# Substitutions in a nanobody against 6-carboxy-5,6,7,8-tetrahydropterin synthase

The target, bacterial 6-carboxy-5,6,7,8-tetrahydropterin synthase: MYKAKVISYFSAAHFLRNYKGKCEKLHGHNWKVEVVLSKKSLNKTGMVMDFNEIKKILNEVLKDLDHKCLNELDYFKKKNPSSEEIACYIWLNLRKSIKYPSWLEEVRVWETENSCAIFSQKKG

The starting nanobody, numbered sequentially along the chain: QVQLQESGGGLVQAGGSLRLSCAASGRTSSIFLLGWFRQAPGKEREFVATVFWSSGGAVYADFVKGRFTLSRDNAKNMVYLQMNSLKPEDTAVYYCGAIRPNTGSDGEGYADYWGQGTQVTVSS

Folding the sequences together gives this model.
């Protein structure tokens, strides 16, 4: 398997509903997002997919989150915008935009430099 | 090392308008969100509106949508709260507050830095 990874960032505010503690008040992060594509064979130029193309698609998805209060997005009206749900949101929207959705292996969302949530393709 | 100074408070009749200003100085590059909070007598301080410092994107509490508008003057390090259609229940001390990234996990209250507050009184 050949794999390609791109990294991008977005900044957003959020709060966690039904949570007692610091996170129940409005706060924000500069989230790091990692996206991995995988293929068994390379294209004509020896790539999984052009990094600039992957990053462009990712950045279009992140525009919906960037500099927003995530709780105000329709997707997060009835779901807490935890890092896990954010990763799932990004994964679902990338699948709509990538020409071959089966190439999308995983989305990682880093809330801090040492804590991340992962959403990935189902593999037994 | 961020200093915040509010101005523009005062007495106004119901239905009237006021414009609050907050000047930020010091290490303003560390600011993630800058905005307004208010505290009425006997109540907890509550979120009103804030901007993402880098982009000017605004987040509003539900109770002020359509009546208050937040804007930023990046060149002057200023944030403004235009308050229209004021009601007696808007009477409070209004505080400018600055939030650094990733601080919601550590801090008490909303902000890392506060101004001195400015009194807004709305008479019937």
């Amino acid at each position: 398997m050949y794999k390609a990874k791109v990294i991008s960032y977005f900044s957003a505010a959020h709060f966690l509903r039904n949570y007692k503690g610091k996170c129940e008040k409005l706060h924000g992060h500069n989230w790091k997002v990692e996206v991995v594509l995988s293929k068994k064979s390379l294209n004509k130029t020896g790539m999984v997919m052009d990094f600039n193309e992957i990053k462009k698609i990712l950045n279009e998805v992140l525009k919906d989150l960037d500099h927003k209060c995530l709780n105000e997005l329709d997707y997060f009206k009835k779901k807490n915008p935890s890092s896990e749900e954010i990763a799932c949101y990004i994964w679902l929207n990338l699948r709509k935009s990538i020409k071959y959705p089966s190439w999308l292996e995983e989305v990682r969302v880093w809330e801090t430099e040492n804590s991340c949530a992962i959403f990935s393709q189902k593999k037994g | 090392q961020v200093q915040l100074q509010e101005s523009g408070g005062g007495l106004v009749q119901a239905g009237g308008s006021l414009r609050l200003s907050c000047a930020a100085s010091g290490r303003t590059s560390s600011i993630f969100l800058l905005g307004w909070f208010r505290q009425a007598p006997g109540k907890e301080r509550e979120f009103v509106a804030t901007v993402f410092w880098s982009s000017g994107g605004a987040v509003y509490a539900d109770f002020v949508k359509g009546r208050f508008t937040l804007s930023r003057d990046n060149a002057k390090n200023m944030v403004y709260l235009q308050m229209n259609s004021l009601k007696p229940e808007d009477t409070a001390v209004y505080y400018c507050g600055a939030i650094r990234p990733n601080t919601g996990s550590d801090g008490e209250g909303y902000a890392d830095y506060w101004g001195q507050g400015t009194q807004v009184t709305v008479s019937s």

Every structure and binding effect here is a computer prediction, presumably a fair guess, and none has been measured.

## The CDR2 side and its surroundings

What happens when trial 1 combines L33M, S55H, V59M and I99K? The nanobody's Ser55 and Val59 pack against target His67 and Cys69, respectively, while its Leu33 grazes target Ala13 and its Ile99 grazes target Leu26.

The variant ranks far lower than the start, and the model cannot place it reliably. Longer or bulkier side chains may crowd the interface, but no single substitution can be blamed.

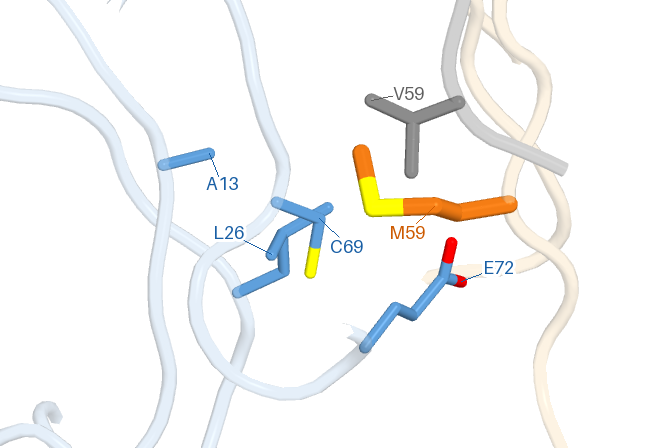
V59M near target Ala13, Leu26, Cys69 and Glu72, with the old side chain gray, the new one orange and the target's residues blue. These views use one predicted model apiece and draw its polar contacts as dashes; the discussion ignores those that don't recur across predictions.

Trial 2 makes G57N in CDR2, where the glycine has no steady contact with the target. What does adding a side chain do?

Predicted affinity rises, and this becomes the best design so far. Asn57 packs against target His67 and hydrogen-bonds to its backbone, while the nanobody's Asp106 gains a salt bridge to target Lys22. The small amide probably helps by reaching a backbone group that glycine leaves unused.

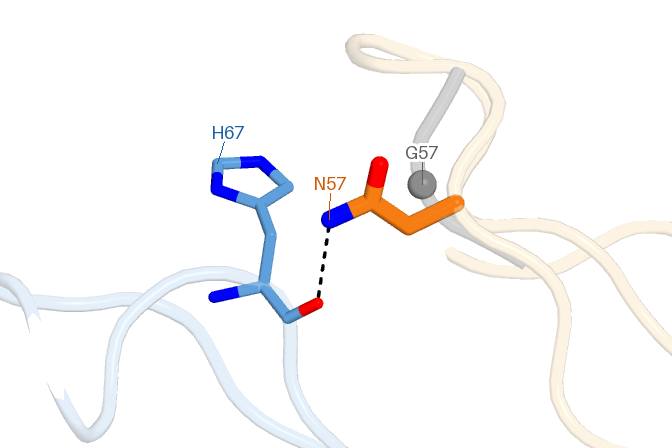
G57N beside target His67.

With Asn57 carried forward, how does V59Y fare in trial 3? The nanobody's valine rests against target Cys69.

The design ranks lower. Tyr59 reaches target Leu26 and Glu72 as well as Cys69, but the bridge from nanobody Asp106 to target Lys22 disappears. The large ring may shift the nanobody's seating, so touching more of the target need not mean fitting it better.

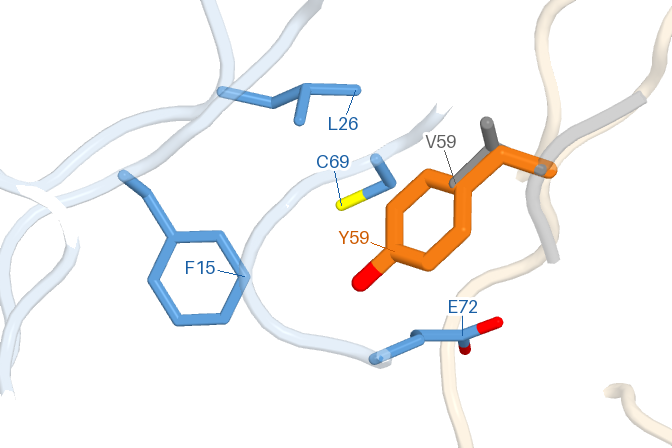
V59Y with target Phe15, Leu26, Cys69 and Glu72.

## Aromatic contacts and their neighbors

In CDR3, Tyr110 packs against target Lys25. What follows from Y110N in trial 4?

Predicted affinity falls sharply, and no dependable bound arrangement emerges. A tyrosine ring offers a broad face to lysine's hydrocarbon stem, which a short, polar asparagine presumably cannot supply. As the only substitution, it marks this position as important.

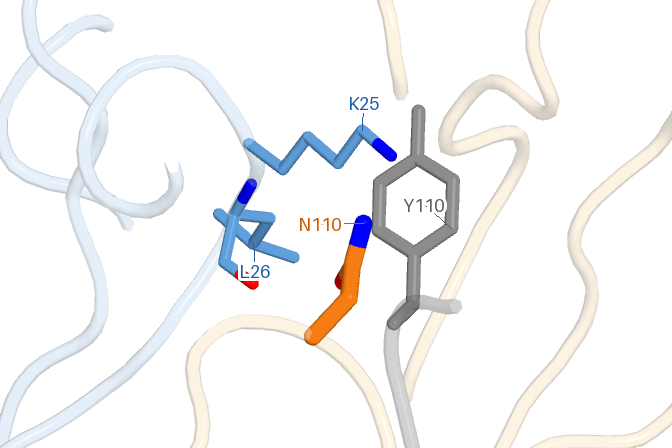
Y110N with target Lys25 and Leu26.

What about L33N, F52G, I99L and Y110F together in trial 5? The nanobody's Phe52 lies against target Ala12, Ala13, His67 and Lys68, and its Tyr110 against target Lys25. Its Leu33 and Ile99 only brush target Ala13 and Leu26.

This combination ranks far below the best design so far, with its position on the target unresolved. Removing the Phe52 ring is a plausible cause, since it bridges separate stretches of the target chain, though the other substitutions may contribute.

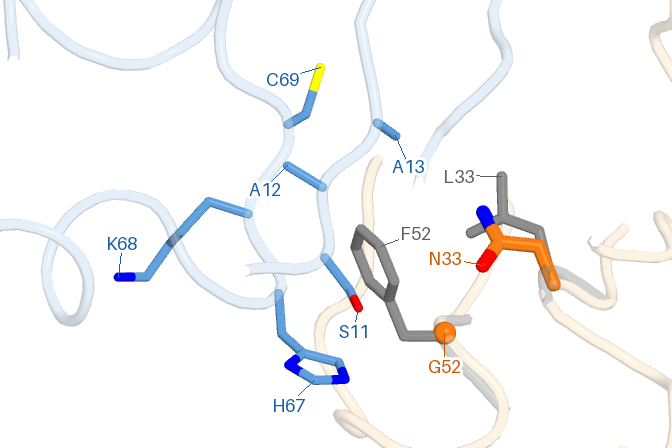
F52G and L33N, laid onto the earlier design's pose, near target Ala12, Ala13, His67 and Lys68.

Trial 6 brings F52D, S55L, N102H and S105W. Nanobody Phe52 covers the patch around target Ala13 and His67, and Ser55 also meets that histidine. In CDR3, Asn102 hydrogen-bonds to target Gly28 and His29, and Ser105 now only skims target Lys22. How does the set rank?

It ranks much lower, and the model finds no convincing complex. Aspartate would put a charge where a nonpolar ring sat, and the other substitutions all add bulk. Either change could be responsible.

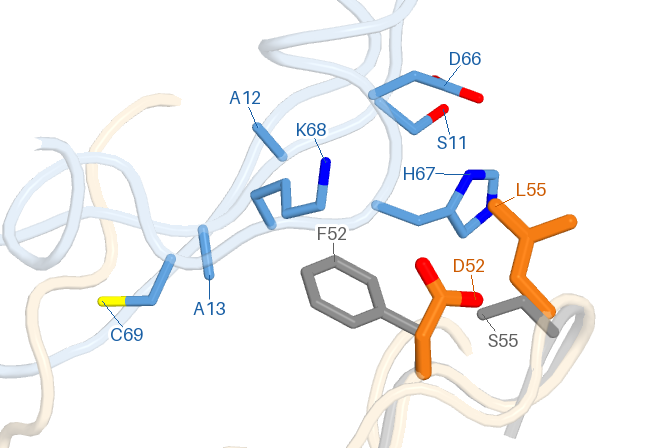
F52D and S55L, laid onto the earlier design's pose, near target Ala12, Ala13, His67 and Lys68.

What is the effect of L33I and S54E in trial 7? The nanobody's Leu33 lightly touches target Ala13, and its Ser54 hydrogen-bonds to target His67.

There is a steep fall in predicted affinity, with no trustworthy placement. Glutamate may be too long to reproduce serine's close hydrogen bond, or isoleucine's branching near the backbone may disturb local packing. The trial does not separate the two.

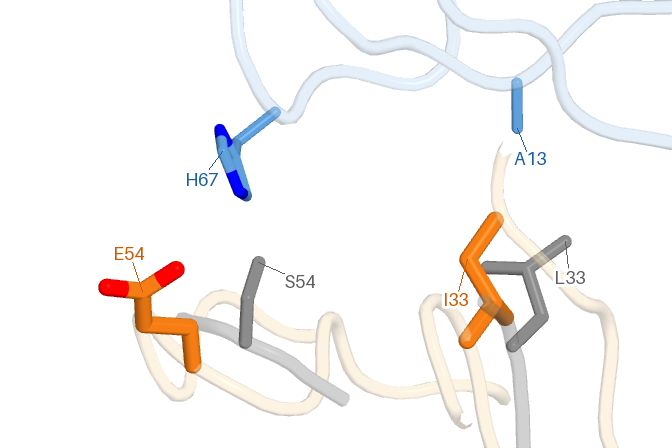
L33I and S54E with target Ala13 and His67.

## CDR3 along the target's Lys22 to His29 stretch

Ser105 and Gly109 of the nanobody make only glancing contact with target Lys22 and Lys25, respectively. Where do S105A and G109L leave the design in trial 8?

They leave it ranked far lower, its binding mode uncertain. Such faint contacts do not explain the result. One possibility is that a bulky, nonpolar leucine suits this lysine-rich edge poorly.

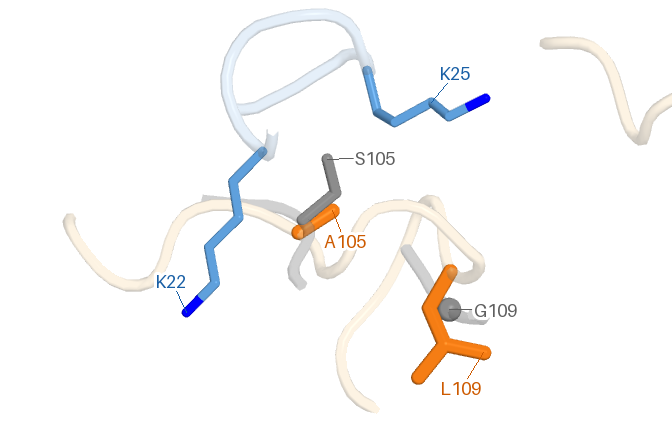
S105A and G109L with target Lys22 and Lys25.

Trial 9 pairs L33E, at the nanobody residue grazing target Ala13, with Y110W, at the ring against target Lys25. What is the outcome?

Predicted affinity falls a long way, and the model settles on no clear complex. Glutamate may be costly to bury near an alanine, and tryptophan may be too large for tyrosine's place. Neither is tested alone.

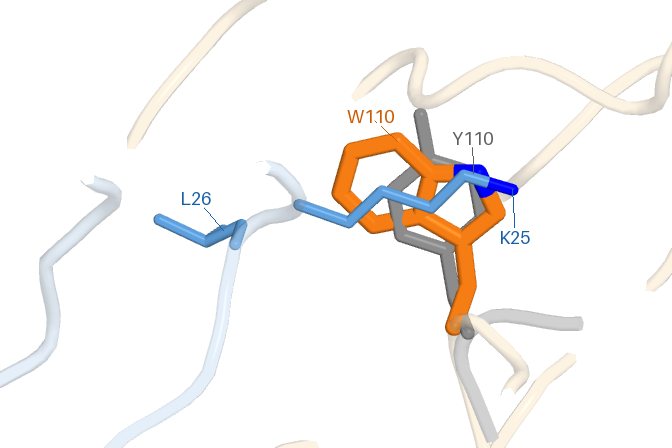
Y110W, laid onto the earlier design's pose, with target Lys25 and Leu26.

How do N102G and G104S perform in trial 10? The nanobody's Asn102 forms a backbone-to-backbone hydrogen bond with target Gly28 and also bonds to target His29, while its Gly104 brushes target Lys22.

The pair ranks lower. Gly102 only grazes its former partners, Ser104 has no steady contact, and the nanobody's Asp106 loses its bridge to target Lys22. Glycine can still form backbone hydrogen bonds, so their loss suggests that the loop has loosened or shifted.

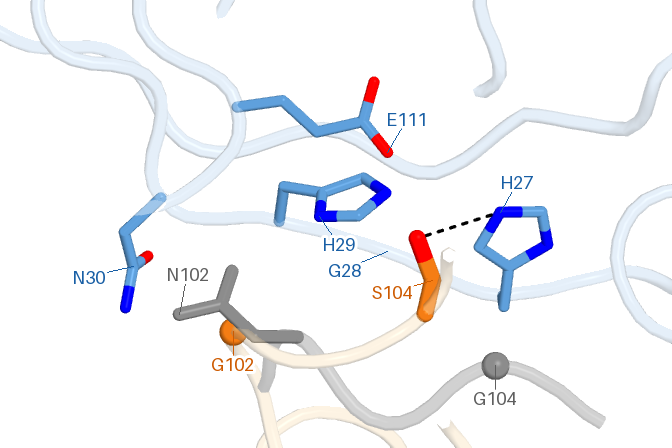
N102G and G104S near target His27, Gly28, His29 and Asn30.

And what of N102S alone in trial 11, replacing the same asparagine that bonds to target Gly28 and His29?

Predicted affinity is essentially unchanged, and the best design so far keeps its asparagine. Ser102 preserves the backbone pairing with target Gly28 and makes a backbone hydrogen bond to target His29. The amide therefore seems dispensable, as does the bridge from nanobody Asp106 to target Lys22, which is lost again.

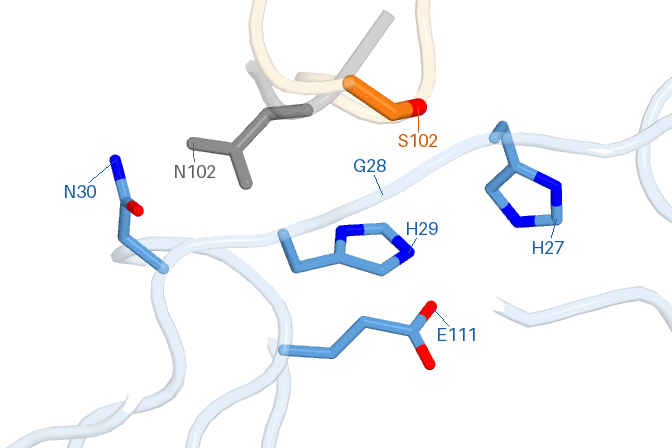
N102S near target His27, Gly28, His29 and Asn30.

## CDR1 and the loops around it

Phe32 in CDR1 packs against target Ser11, Ala12, Gly28 and His29. What happens when trial 12 makes F32L along with L33I, S55T and I99T? Nanobody Ser55 rests on target His67, while Leu33 and Ile99 just reach target Ala13 and Leu26.

The variant ranks far lower and cannot be placed with confidence. The contacts offer no clear culprit, although L33I also appears in trial 7, which goes the same way.

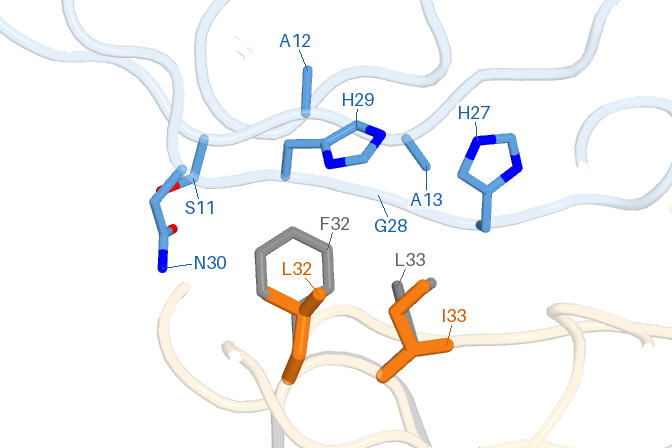
F32L and L33I, laid onto the earlier design's pose, near target Ser11, Ala13, Gly28 and His29.

How does trial 13 turn out, with F32V, V59Y, G104D and D106Y? Nanobody Phe32 covers the patch around target Gly28, and Val59 meets target Cys69. At target Lys22, the nanobody's Gly104 makes slight contact and its Asp106 forms the salt bridge.

Predicted affinity falls heavily, with no reliable complex to inspect. V59Y is already unfavorable alone, and replacing a glycine and an aspartate in CDR3 may additionally reshape that loop.

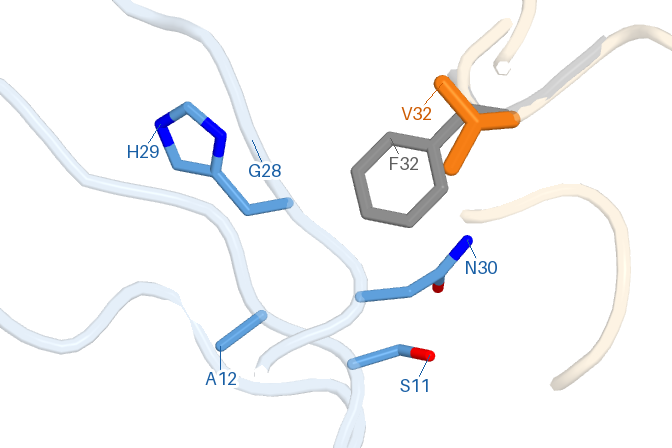
F32V, laid onto the earlier design's pose, with target Ser11, Ala12, Gly28, His29 and Asn30.

Trial 14 combines F32L, S55V, N102S and S105G. Nanobody Phe32 and Asn102 both engage target Gly28 and His29, Ser55 packs against target His67, and Ser105 skims target Lys22. What results?

The design ranks higher, and all four substitutions carry forward. Leu32 packs against target Gly28, Val55 keeps the contact with target His67, Ser102 retains the backbone bonds, and Gly105 still skims target Lys22. The nanobody's Pro101 now packs against target His29 and Asn30, although its Asp106 bridge is gone. Smaller side chains may let CDR3 settle closer, but the credit belongs to the group. The result also suggests that F32L alone does not explain trial 12.

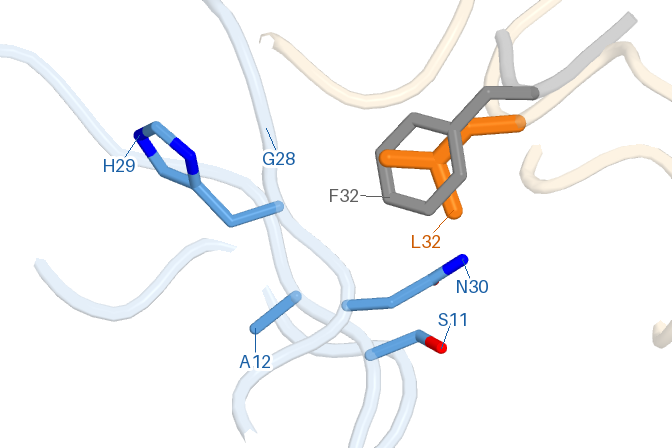
F32L with target Ser11, Ala12, Gly28, His29 and Asn30.

## The base and middle of CDR3

What do I99R and G109D do in trial 15? The nanobody's Ile99 and Gly109 have only faint contact with target Leu26 and Lys25, respectively.

Predicted affinity rises, making this the best design so far. Asp109 forms a salt bridge with target Lys25, Arg99 grazes target His27, and the nanobody's Leu33 now packs against target Ala13 and His27. Charge pairing is a likely contributor, and it would fit the poor showing of the Leu109 variant in trial 8. Arginine's share remains unknown.

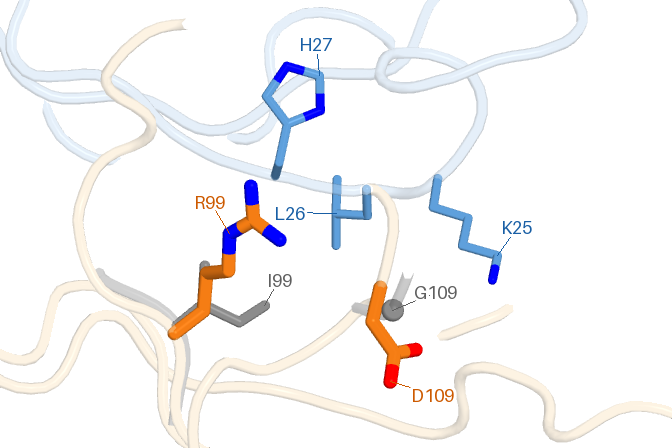
G109D and I99R with target Lys25, Leu26 and His27.

The nanobody's Ser102 makes backbone hydrogen bonds to target Gly28 and His29 and packs against the latter. In this setting, how does S102N compare in trial 16?

It ranks lower, so serine stays. Asn102 keeps those contacts and adds packing against target His27, and the nanobody's Glu108 meets target Gly21. The contacts do not explain the fall. Since the two residues rank alike in trial 11, the preference for serine probably depends on the surrounding substitutions.

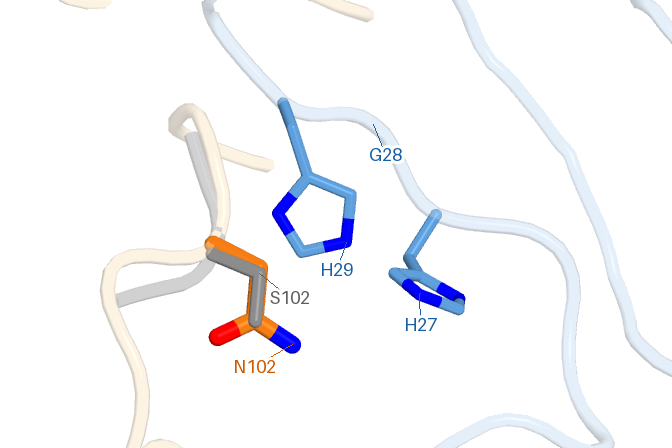
S102N with target His27, Gly28 and His29.

## What the target favors

The best design overall comes from trial 15 and carries F32L, S55V, G57N, I99R, N102S, S105G and G109D. It ranks far higher than the start, with moderate confidence in its predicted interface.

Its sequence is: QVQLQESGGGLVQAGGSLRLSCAASGRTSSILLLGWFRQAPGKEREFVATVFWSVGNAVYADFVKGRFTLSRDNAKNMVYLQMNSLKPEDTAVYYCGARRPSTGGDGEDYADYWGQGTQVTVSS

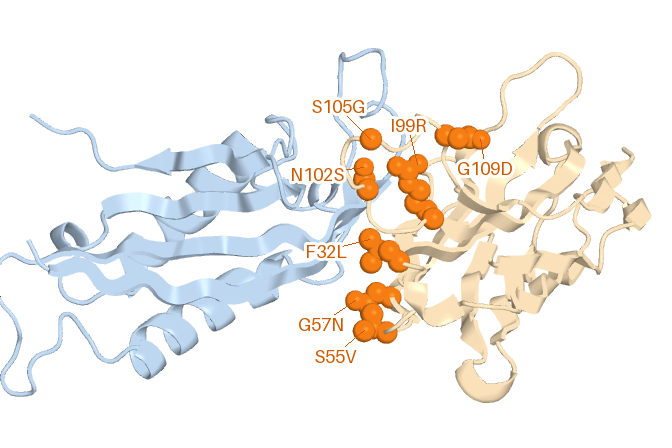
The whole final complex, with the target pale blue, the nanobody pale orange and side chains that differ from the start as orange spheres.

Around target His67, the predictions favor an asparagine at nanobody position 57 that bonds to the target's backbone, with Phe52 and Val55 packing alongside. Compact Val59 suits target Cys69, and framework Phe47 covers target Leu26. Along target His27 to Asn30, they favor nonpolar packing from Leu32, Leu33 and Pro101, with a small serine at 102 that preserves the backbone hydrogen bonds. Target Lys25 is best served by the nanobody's Tyr110 ring and an acidic Asp109, the latter tested only alongside Arg99.

The clearest things to avoid in the nanobody are a bulky tyrosine at 59 and a short, polar asparagine at 110. Every variant that replaces its Leu33, Phe52 or Ser54 also ranks far lower, though always with other substitutions present, so the predictions tentatively favor keeping those residues.